Biochemist: The target is a DUF4296 domain-containing protein from Flavobacterium.

Target sequence: MKKIFAFVVLFFAFTMNSFAQQEEVREEIALLAKSDAKEITEYLELGDTELSDFYRLFYYKHDELSKSTNEERKAVISKSVKASIEASITPDKLKKLNTNPKLFKKLTH

Starting nanobody, numbered sequentially along the chain: QVQLVESVGGLVQPGDSLRLSCAASGPTFSKLDFAWFRQVPGKEREFVSHILPAGFTFYADSVEGRFTISRDSAKRTVYLQMNTLAPEDTAAYYCAASSEFVLSIRDPDEYDSWGQGTLVTVSS

Modelled complex:
């Protein structure tokens, strides 16, 4: 009885810790993505539709970066995110973003 | 409920190009996420590409730079342009869609509508 109970408690504690780690990573990715999305939409004076769309783009960025094990893949992710931003905003907004290269680099990395 | 119908695939040579299309019927095309997956017999379905309603695109490493996903709301159609095809690209290609917000784009379980699949064979 005690040995079986102790084994079951250790198994549940192990599985709960694994779920907590996965949830913590997903929460961190979401927070980073929300921060990036808020920053670009506020800077470029965009609306709620663009906020939601950029949240999904930046969630992809941070999720893929968290899983990447080499710099070549990270560069591909950064290039893809940059291309997506450039294709999604008007030329005037892109000109404005290009006047803040520190922000643009932060959003793509 | 969205119904998806892929174009006829084909048999091509290495280095060739092929364009797949996916006709989507249903009331909410402009709000849907779309993706392409592929499957080789005996293997799990593999993520190929994803496109958001806003037009943001994402690609698997193996196809980045060679494949392009696009959408045309007027034609209610999603496309996969496949360039520089290699024997490793031989697979059944599936169009997929989700009416729900997809964040884990590589996960097939995130998609609630699927086409029947179309075979693309690249000769070896």
């Amino acid at each position: 009885m005690k040995k079986i109970f102790a084994f079951v408690v250790l198994f549940f504690a192990f599985t709960m810790n694994s779920f907590a780690q996965q949830e913590e990573v997903r929460e961190e990715i979401a927070l980073l993505a929300k921060s990036d999305a808020k920053e670009i939409t506020e800077y470029l004076e965009l609306g709620d539709t663009e906020l939601s769309d950029f949240y999904r783009l930046f969630y992809y960025k941070h999720d893929e970066l968290s899983k990447s094990t080499n710099e070549e893949r990270k560069a591909v992710i950064s290039k893809s995110v940059k291309a997506s931003i450039e294709a999604s905003i008007t030329p005037d907004k892109l000109k404005k973003l290009n006047t803040n290269p520190k922000l643009f680099k932060k959003l793509t990395h | 409920q969205v119904q998806l119908v892929e174009s006829v695939g084909g048999l091509v040579q290495p280095g060739d190009s092929l364009r797949l299309s996916c006709a989507a019927s249903g009331p909410t095309f402009s709000k849907l996420d779309f993706a392409w997956f592929r499957q080789v017999p005996g293997k799990e379905r593999e993520f190929v590409s994803h496109i958001l309603p806003a037009g943001f695109t994402f690609y698997a490493d193996s196809v980045e730079g060679r494949f392009t996903i696009s959408r045309d709301s007027a034609k209610r159609t999603v496309y996969l342009q496949m360039n520089t095809l290699a024997p490793e690209d031989t697979a059944a290609y599936y169009c997929a869609a989700s009416s729900e917000f997809v964040l884990s784009i590589r996960d097939p379980d995130e998609y609630d509508s699927w086409g029947q699949g179309t075979l693309v064979t690249v000769s070896s």

Structural biologist: All the structures and changes in binding here are predictions, not measurements.

Biochemist: What happens when the nanobody gets A54L in CDR2 together with Y59R?

Structural biologist: Predicted binding is weaker. Binder A54 rests against target D53, while binder Y59 only grazes target Y60 and R73. Leucine may be too bulky beside that aspartate, but the variant has no reliable pose, and either mutation could be responsible. The starting design remains our template.

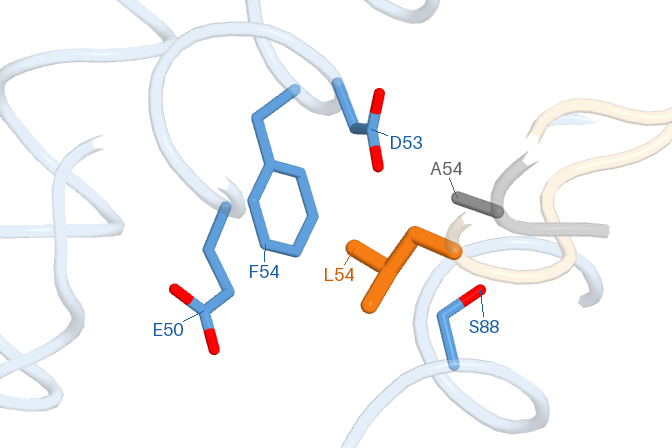
A54L, with the old side chain gray, the new one orange, and target E50, D53, F54 and S88 blue. Throughout, dashed lines are the polar contacts of just the one model drawn; a bond that most other predictions lack is treated as absent in the text.

Biochemist: What about L52R in CDR2 with L103R in CDR3?

Structural biologist: The modelled interface deteriorates sharply. Both leucines lie against target R56, and L103 also meets target Y55 and Y59. The new contacts are uncertain, but two added positive charges near an arginine would plausibly be repelled.

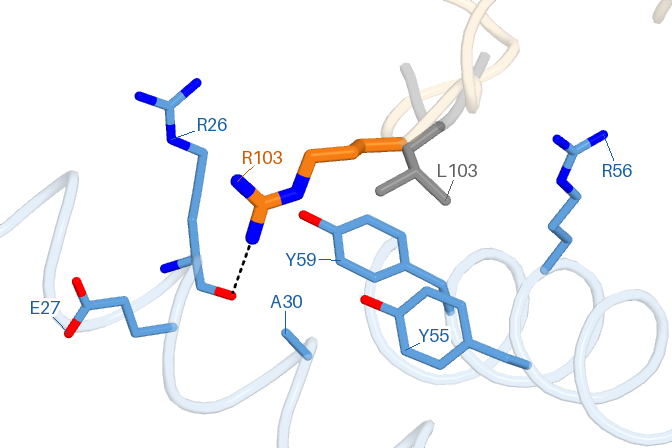
L103R, shown with target residues including Y55, R56 and Y59.

Biochemist: And D33Q in CDR1 with F56S in CDR2?

Structural biologist: That is expected to hurt badly. Binder D33 forms a salt bridge with target R56, and binder F56 covers target D53, F54, L57, S84 and S88. No dependable pose emerges, perhaps because glutamine lacks the charge and serine cannot cover that surface.

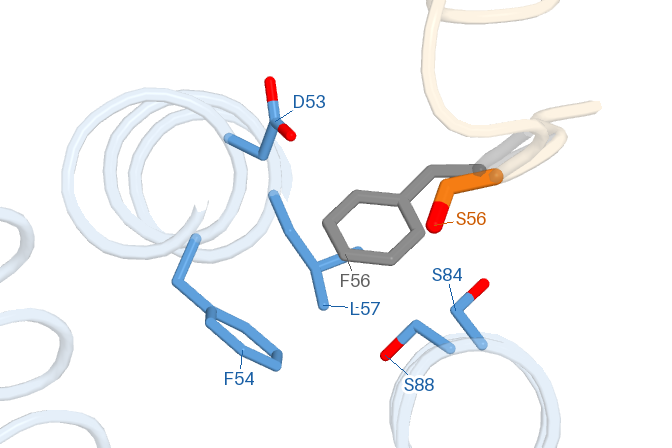
F56S laid onto the template's pose, with target D53, F54, L57, S84 and S88.

Biochemist: How does F58L, in CDR2, fare alone?

Structural biologist: The modelled interaction gets weaker. The binder's ring sits against target L57 and Y60. Where the leucine settles is unclear, but the result suggests that hydrophobicity alone cannot replace a broad, flat ring.

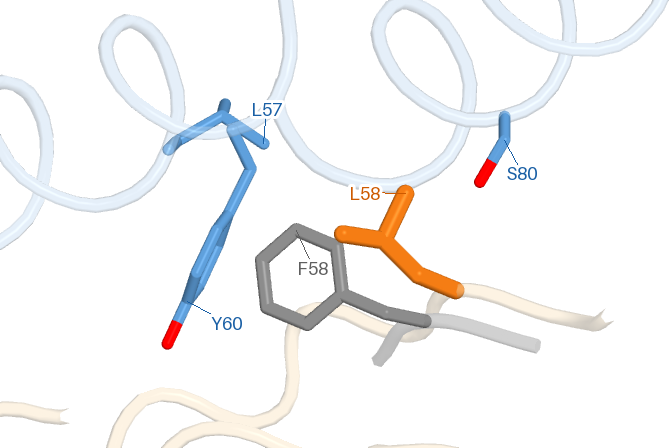
F58L beside target L57, Y60 and S80.

Biochemist: Suppose F58I is paired with V102G in CDR3?

Structural biologist: The pair is predicted to be damaging, and its pose is uncertain. Isoleucine removes the ring from target L57 and Y60. Binder V102 hydrogen-bonds to target R56 through its backbone, which glycine could also do, though its flexibility might loosen the loop.

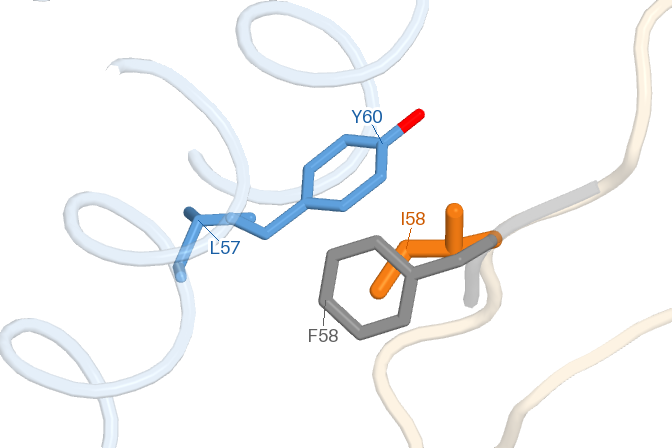
F58I with target L57 and Y60.

Biochemist: What does F58V do alongside I105T in CDR3?

Structural biologist: Predicted binding is much weaker. Both original side chains lean on target Y60. A small valine and a polar threonine would probably cover that tyrosine poorly, although this variant cannot be placed reliably.

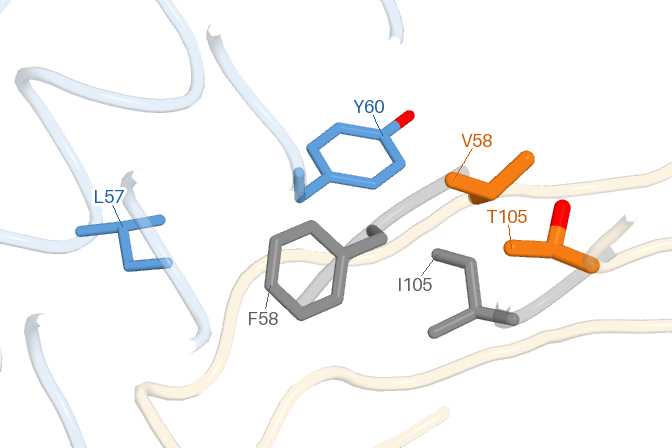
F58V and I105T with target L57 and Y60.

Biochemist: How about D33N with R106K in CDR3?

Structural biologist: They are expected to hurt a great deal. In the template, D33 pairs with target R56, and R106 pairs with target E64 while sitting near the like-charged target R73. Lysine keeps its charge and asparagine does not, so I suspect D33N, but there is no trustworthy pose or single mutation to confirm it.

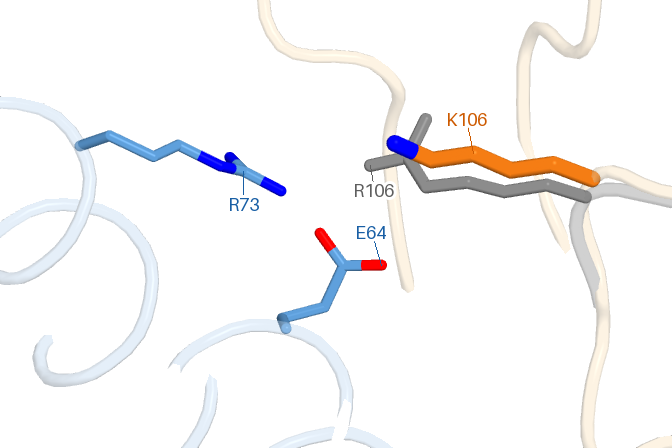
R106K laid onto the template's pose, with target E64 and R73.

Biochemist: What comes of F101Y and L103I, both in CDR3?

Structural biologist: The modelled interface deteriorates. Binder F101 and L103 both press against target Y55 and R56, with L103 reaching target Y59 too. An added hydroxyl or a shifted branch could disturb a close fit, though the new arrangement is unresolved.

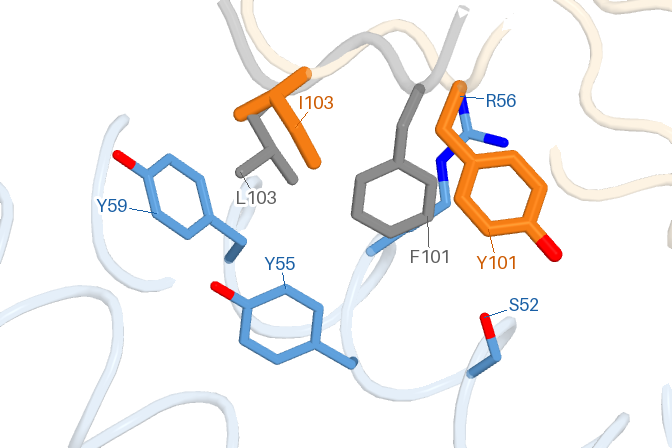
L103I and F101Y with target S52, Y55, R56 and Y59.

Biochemist: And F58H by itself?

Structural biologist: It is predicted to be very damaging, leaving no clear pose. Histidine retains a ring, but a smaller, more polar one. Since leucine costs less here, target L57 and Y60 seem to prefer a partner that is both large and nonpolar.

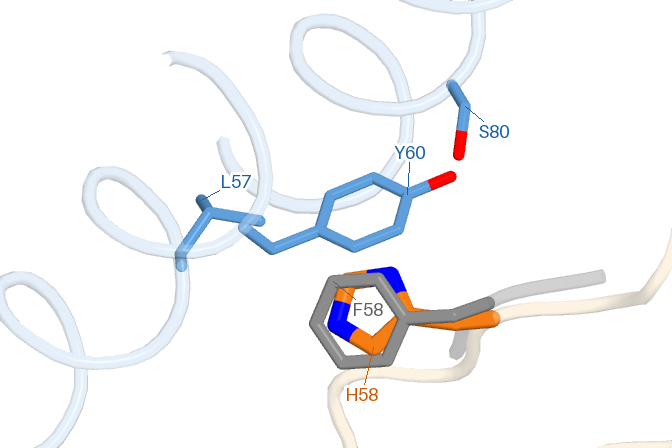
F58H with target L57, Y60 and S80.

Biochemist: What if A54L comes with Y59L?

Structural biologist: Predicted binding is weaker, and the contacts cannot be assigned. Binder Y59 hardly meets the target, and both rounds containing A54L fare similarly. That points toward crowding at target D53, although both also remove the tyrosine.

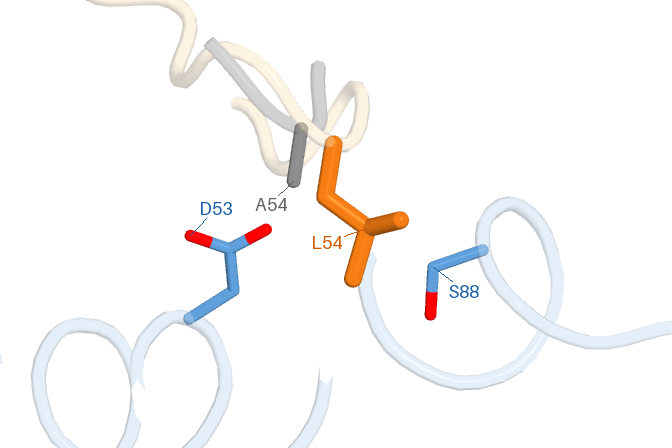
A54L with target D53 and S88.

Biochemist: What do F56P and L103P do?

Structural biologist: The modelled interaction gets far weaker, with no settled pose. The binder gives up the ring lying across target D53 and S88 and the leucine against target Y55 and Y59. Proline also restricts the backbone, so both loops may be distorted.

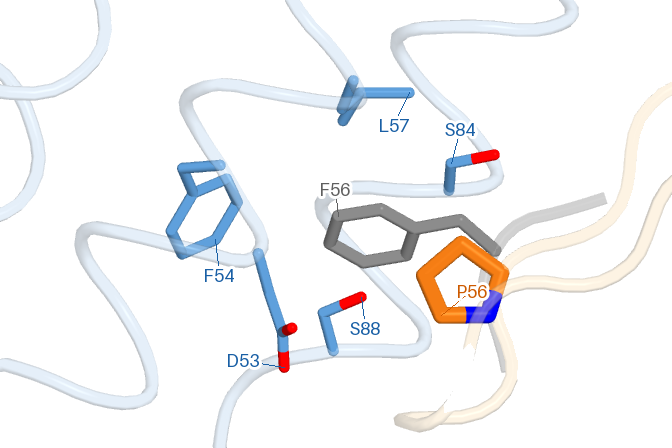
F56P with target D53, F54, L57, S84 and S88.

Biochemist: How do L52T and A54S fare in CDR2?

Structural biologist: The modelled interface improves greatly, and this becomes the template. Before, binder L52 simply rested on target R56 and A54 on target D53. Now T52 and S54 both hydrogen-bond to D53, and T52 lies against both target residues. Small hydroxyl side chains probably suit the carboxylate, though I cannot divide the credit.

Their neighbours shift as well. Binder F58 trades target Y60 for R56, binder R106 picks up Y60, and binder F56 leaves target F54 and L57.

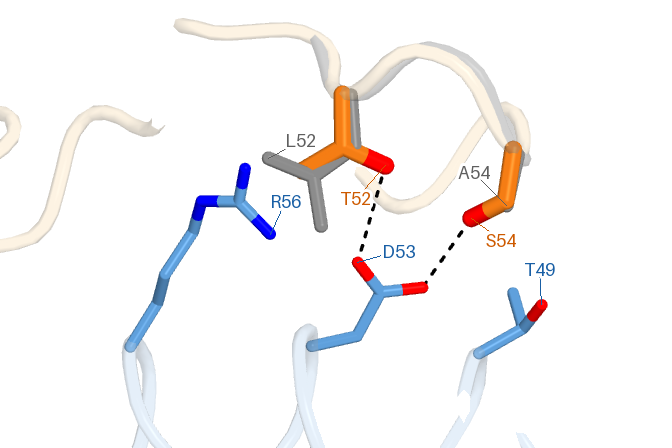
L52T and A54S with target T49, D53 and R56, the old binder laid onto the new pose.

Biochemist: On that template, what does S104H in CDR3 do?

Structural biologist: Predicted binding is much weaker. The serine only brushes target Y59, whereas histidine lies against it and makes a hydrogen bond. Despite some other gains, binder V102 loses its backbone bond to target R56, and binder R106 leaves target Y60. Accommodating the ring may pull CDR3 out of position.

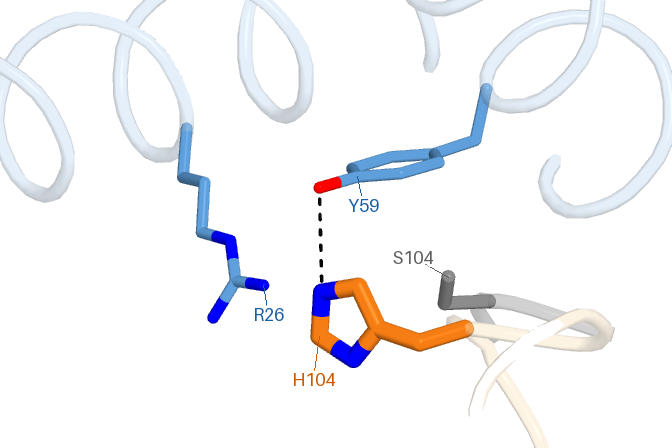
S104H with target R26 and Y59.

Biochemist: And L103I on its own?

Structural biologist: It is expected to hurt severely. Isoleucine keeps leucine's contacts with target Y55 and Y59 and adds R56, yet the backbone bond from binder V102 disappears again. Branching close to the backbone may shift the loop enough to break it.

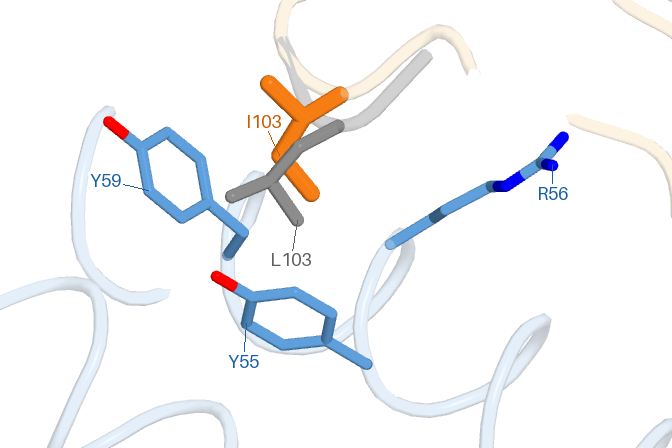
L103I with target Y55, R56 and Y59.

Biochemist: What about L103K?

Structural biologist: The modelled interface deteriorates greatly. Lysine holds on to target Y59 but loses Y55, and binder T52 no longer touches or bonds to target D53. Gains at target L57 and Y60 apparently cannot compensate. Leucine's shape and nonpolar character both seem to matter.

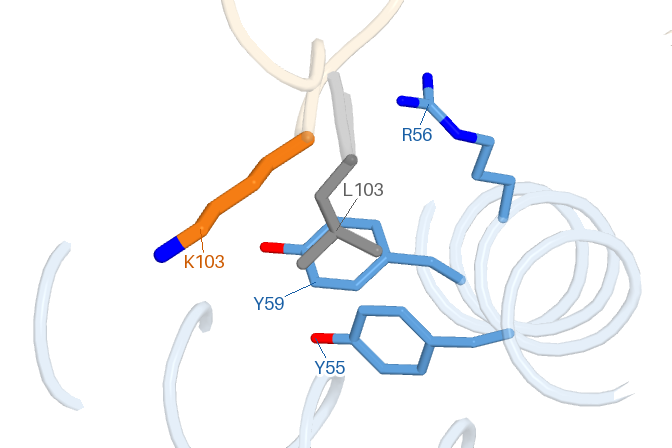
L103K with target Y55, R56 and Y59.

Biochemist: Back in CDR2, how does F56V fare?

Structural biologist: The modelled interaction gets much weaker. In this template F56 spans target D53 and S88, and valine, for which no firm pose emerges, is probably too short. Here the cost of losing that ring appears without a second mutation.

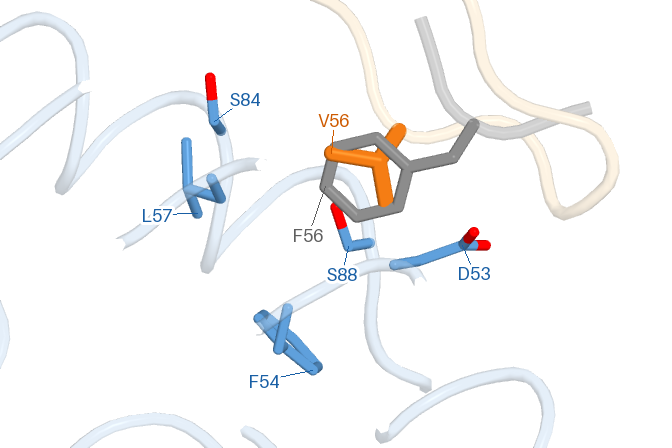
F56V with target D53, F54, L57, S84 and S88.

Biochemist: What happens with R106A?

Structural biologist: It is predicted to be tolerated, with essentially no change. Arginine rests on target Y60, while alanine makes no lasting contact. New contacts from binder F56 to target L57 and binder S104 to target Y59 may offset the loss. The template keeps R106.

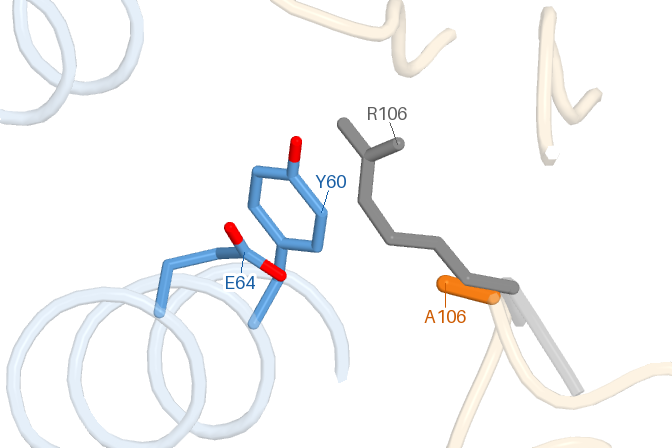
R106A with target Y60 and E64.

Biochemist: And S54N together with F56T?

Structural biologist: That combination is predicted to be highly damaging. It replaces the serine bonded to target D53 and the ring against target D53 and S88, leaving the pose in doubt. Given F56V, losing the ring could be enough, so this says little about asparagine.

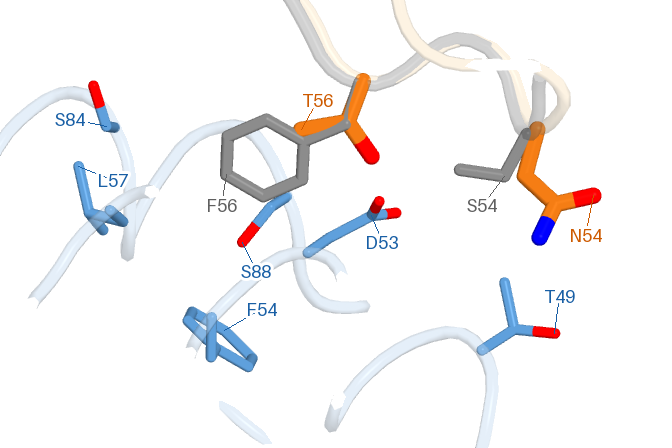
F56T and S54N laid onto the template's pose, with target residues including D53, L57 and S88.

Biochemist: What does S104D do in CDR3?

Structural biologist: Predicted binding is stronger, and the mutation is kept. Aspartate settles against target Y59, which serine only skimmed, and unlike histidine it preserves the backbone bond from binder V102. It sits near the like-charged target D63, but binder R106 gains a salt bridge to D63 that may ease the repulsion. Binder I105 also gains contact with target R56, and binder F56 with target L57.

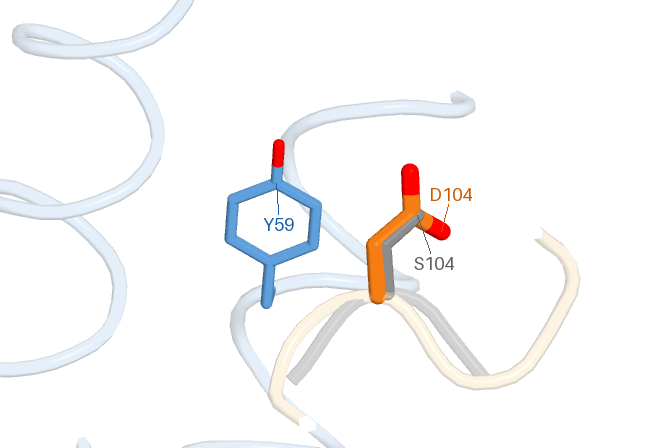
S104D with target Y59.

Biochemist: Which design comes out best overall?

Structural biologist: The one carrying L52T, A54S and S104D. Its predicted binding is far stronger than the starting design's, and its interface is modelled with confidence.

Final sequence: QVQLVESVGGLVQPGDSLRLSCAASGPTFSKLDFAWFRQVPGKEREFVSHITPSGFTFYADSVEGRFTISRDSAKRTVYLQMNTLAPEDTAAYYCAASSEFVLDIRDPDEYDSWGQGTLVTVSS

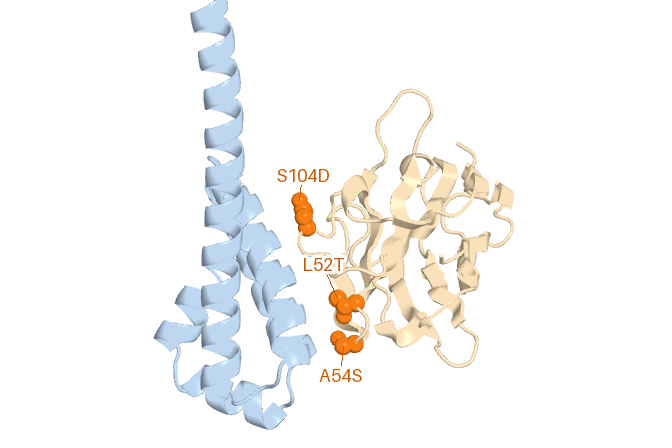
The final complex, with the target pale blue, the binder pale orange and the mutated side chains as orange spheres.

Biochemist: So what does this target want from a binder?

Structural biologist: The predictions favor an interface built around target D53 and R56 on a helical face. D53 takes hydrogen bonds from small hydroxyl side chains at binder positions 52 and 54. R56 receives a salt bridge from binder D33, a backbone bond from V102, and nonpolar cover from F58, F101 and I105.

They also favor phenylalanine at binder positions 56 and 58, leucine at 103 against target Y55 and Y59, and aspartate at 104. Binder D61 pairs with target R73, and binder R106 with target D63 and E64, although R106 looks dispensable before D104 arrives.

They disfavor shrinking the CDR2 phenylalanines, putting positive charge or proline into the core contacts, and CDR3 mutations that add contacts at the expense of the backbone bond to target R56.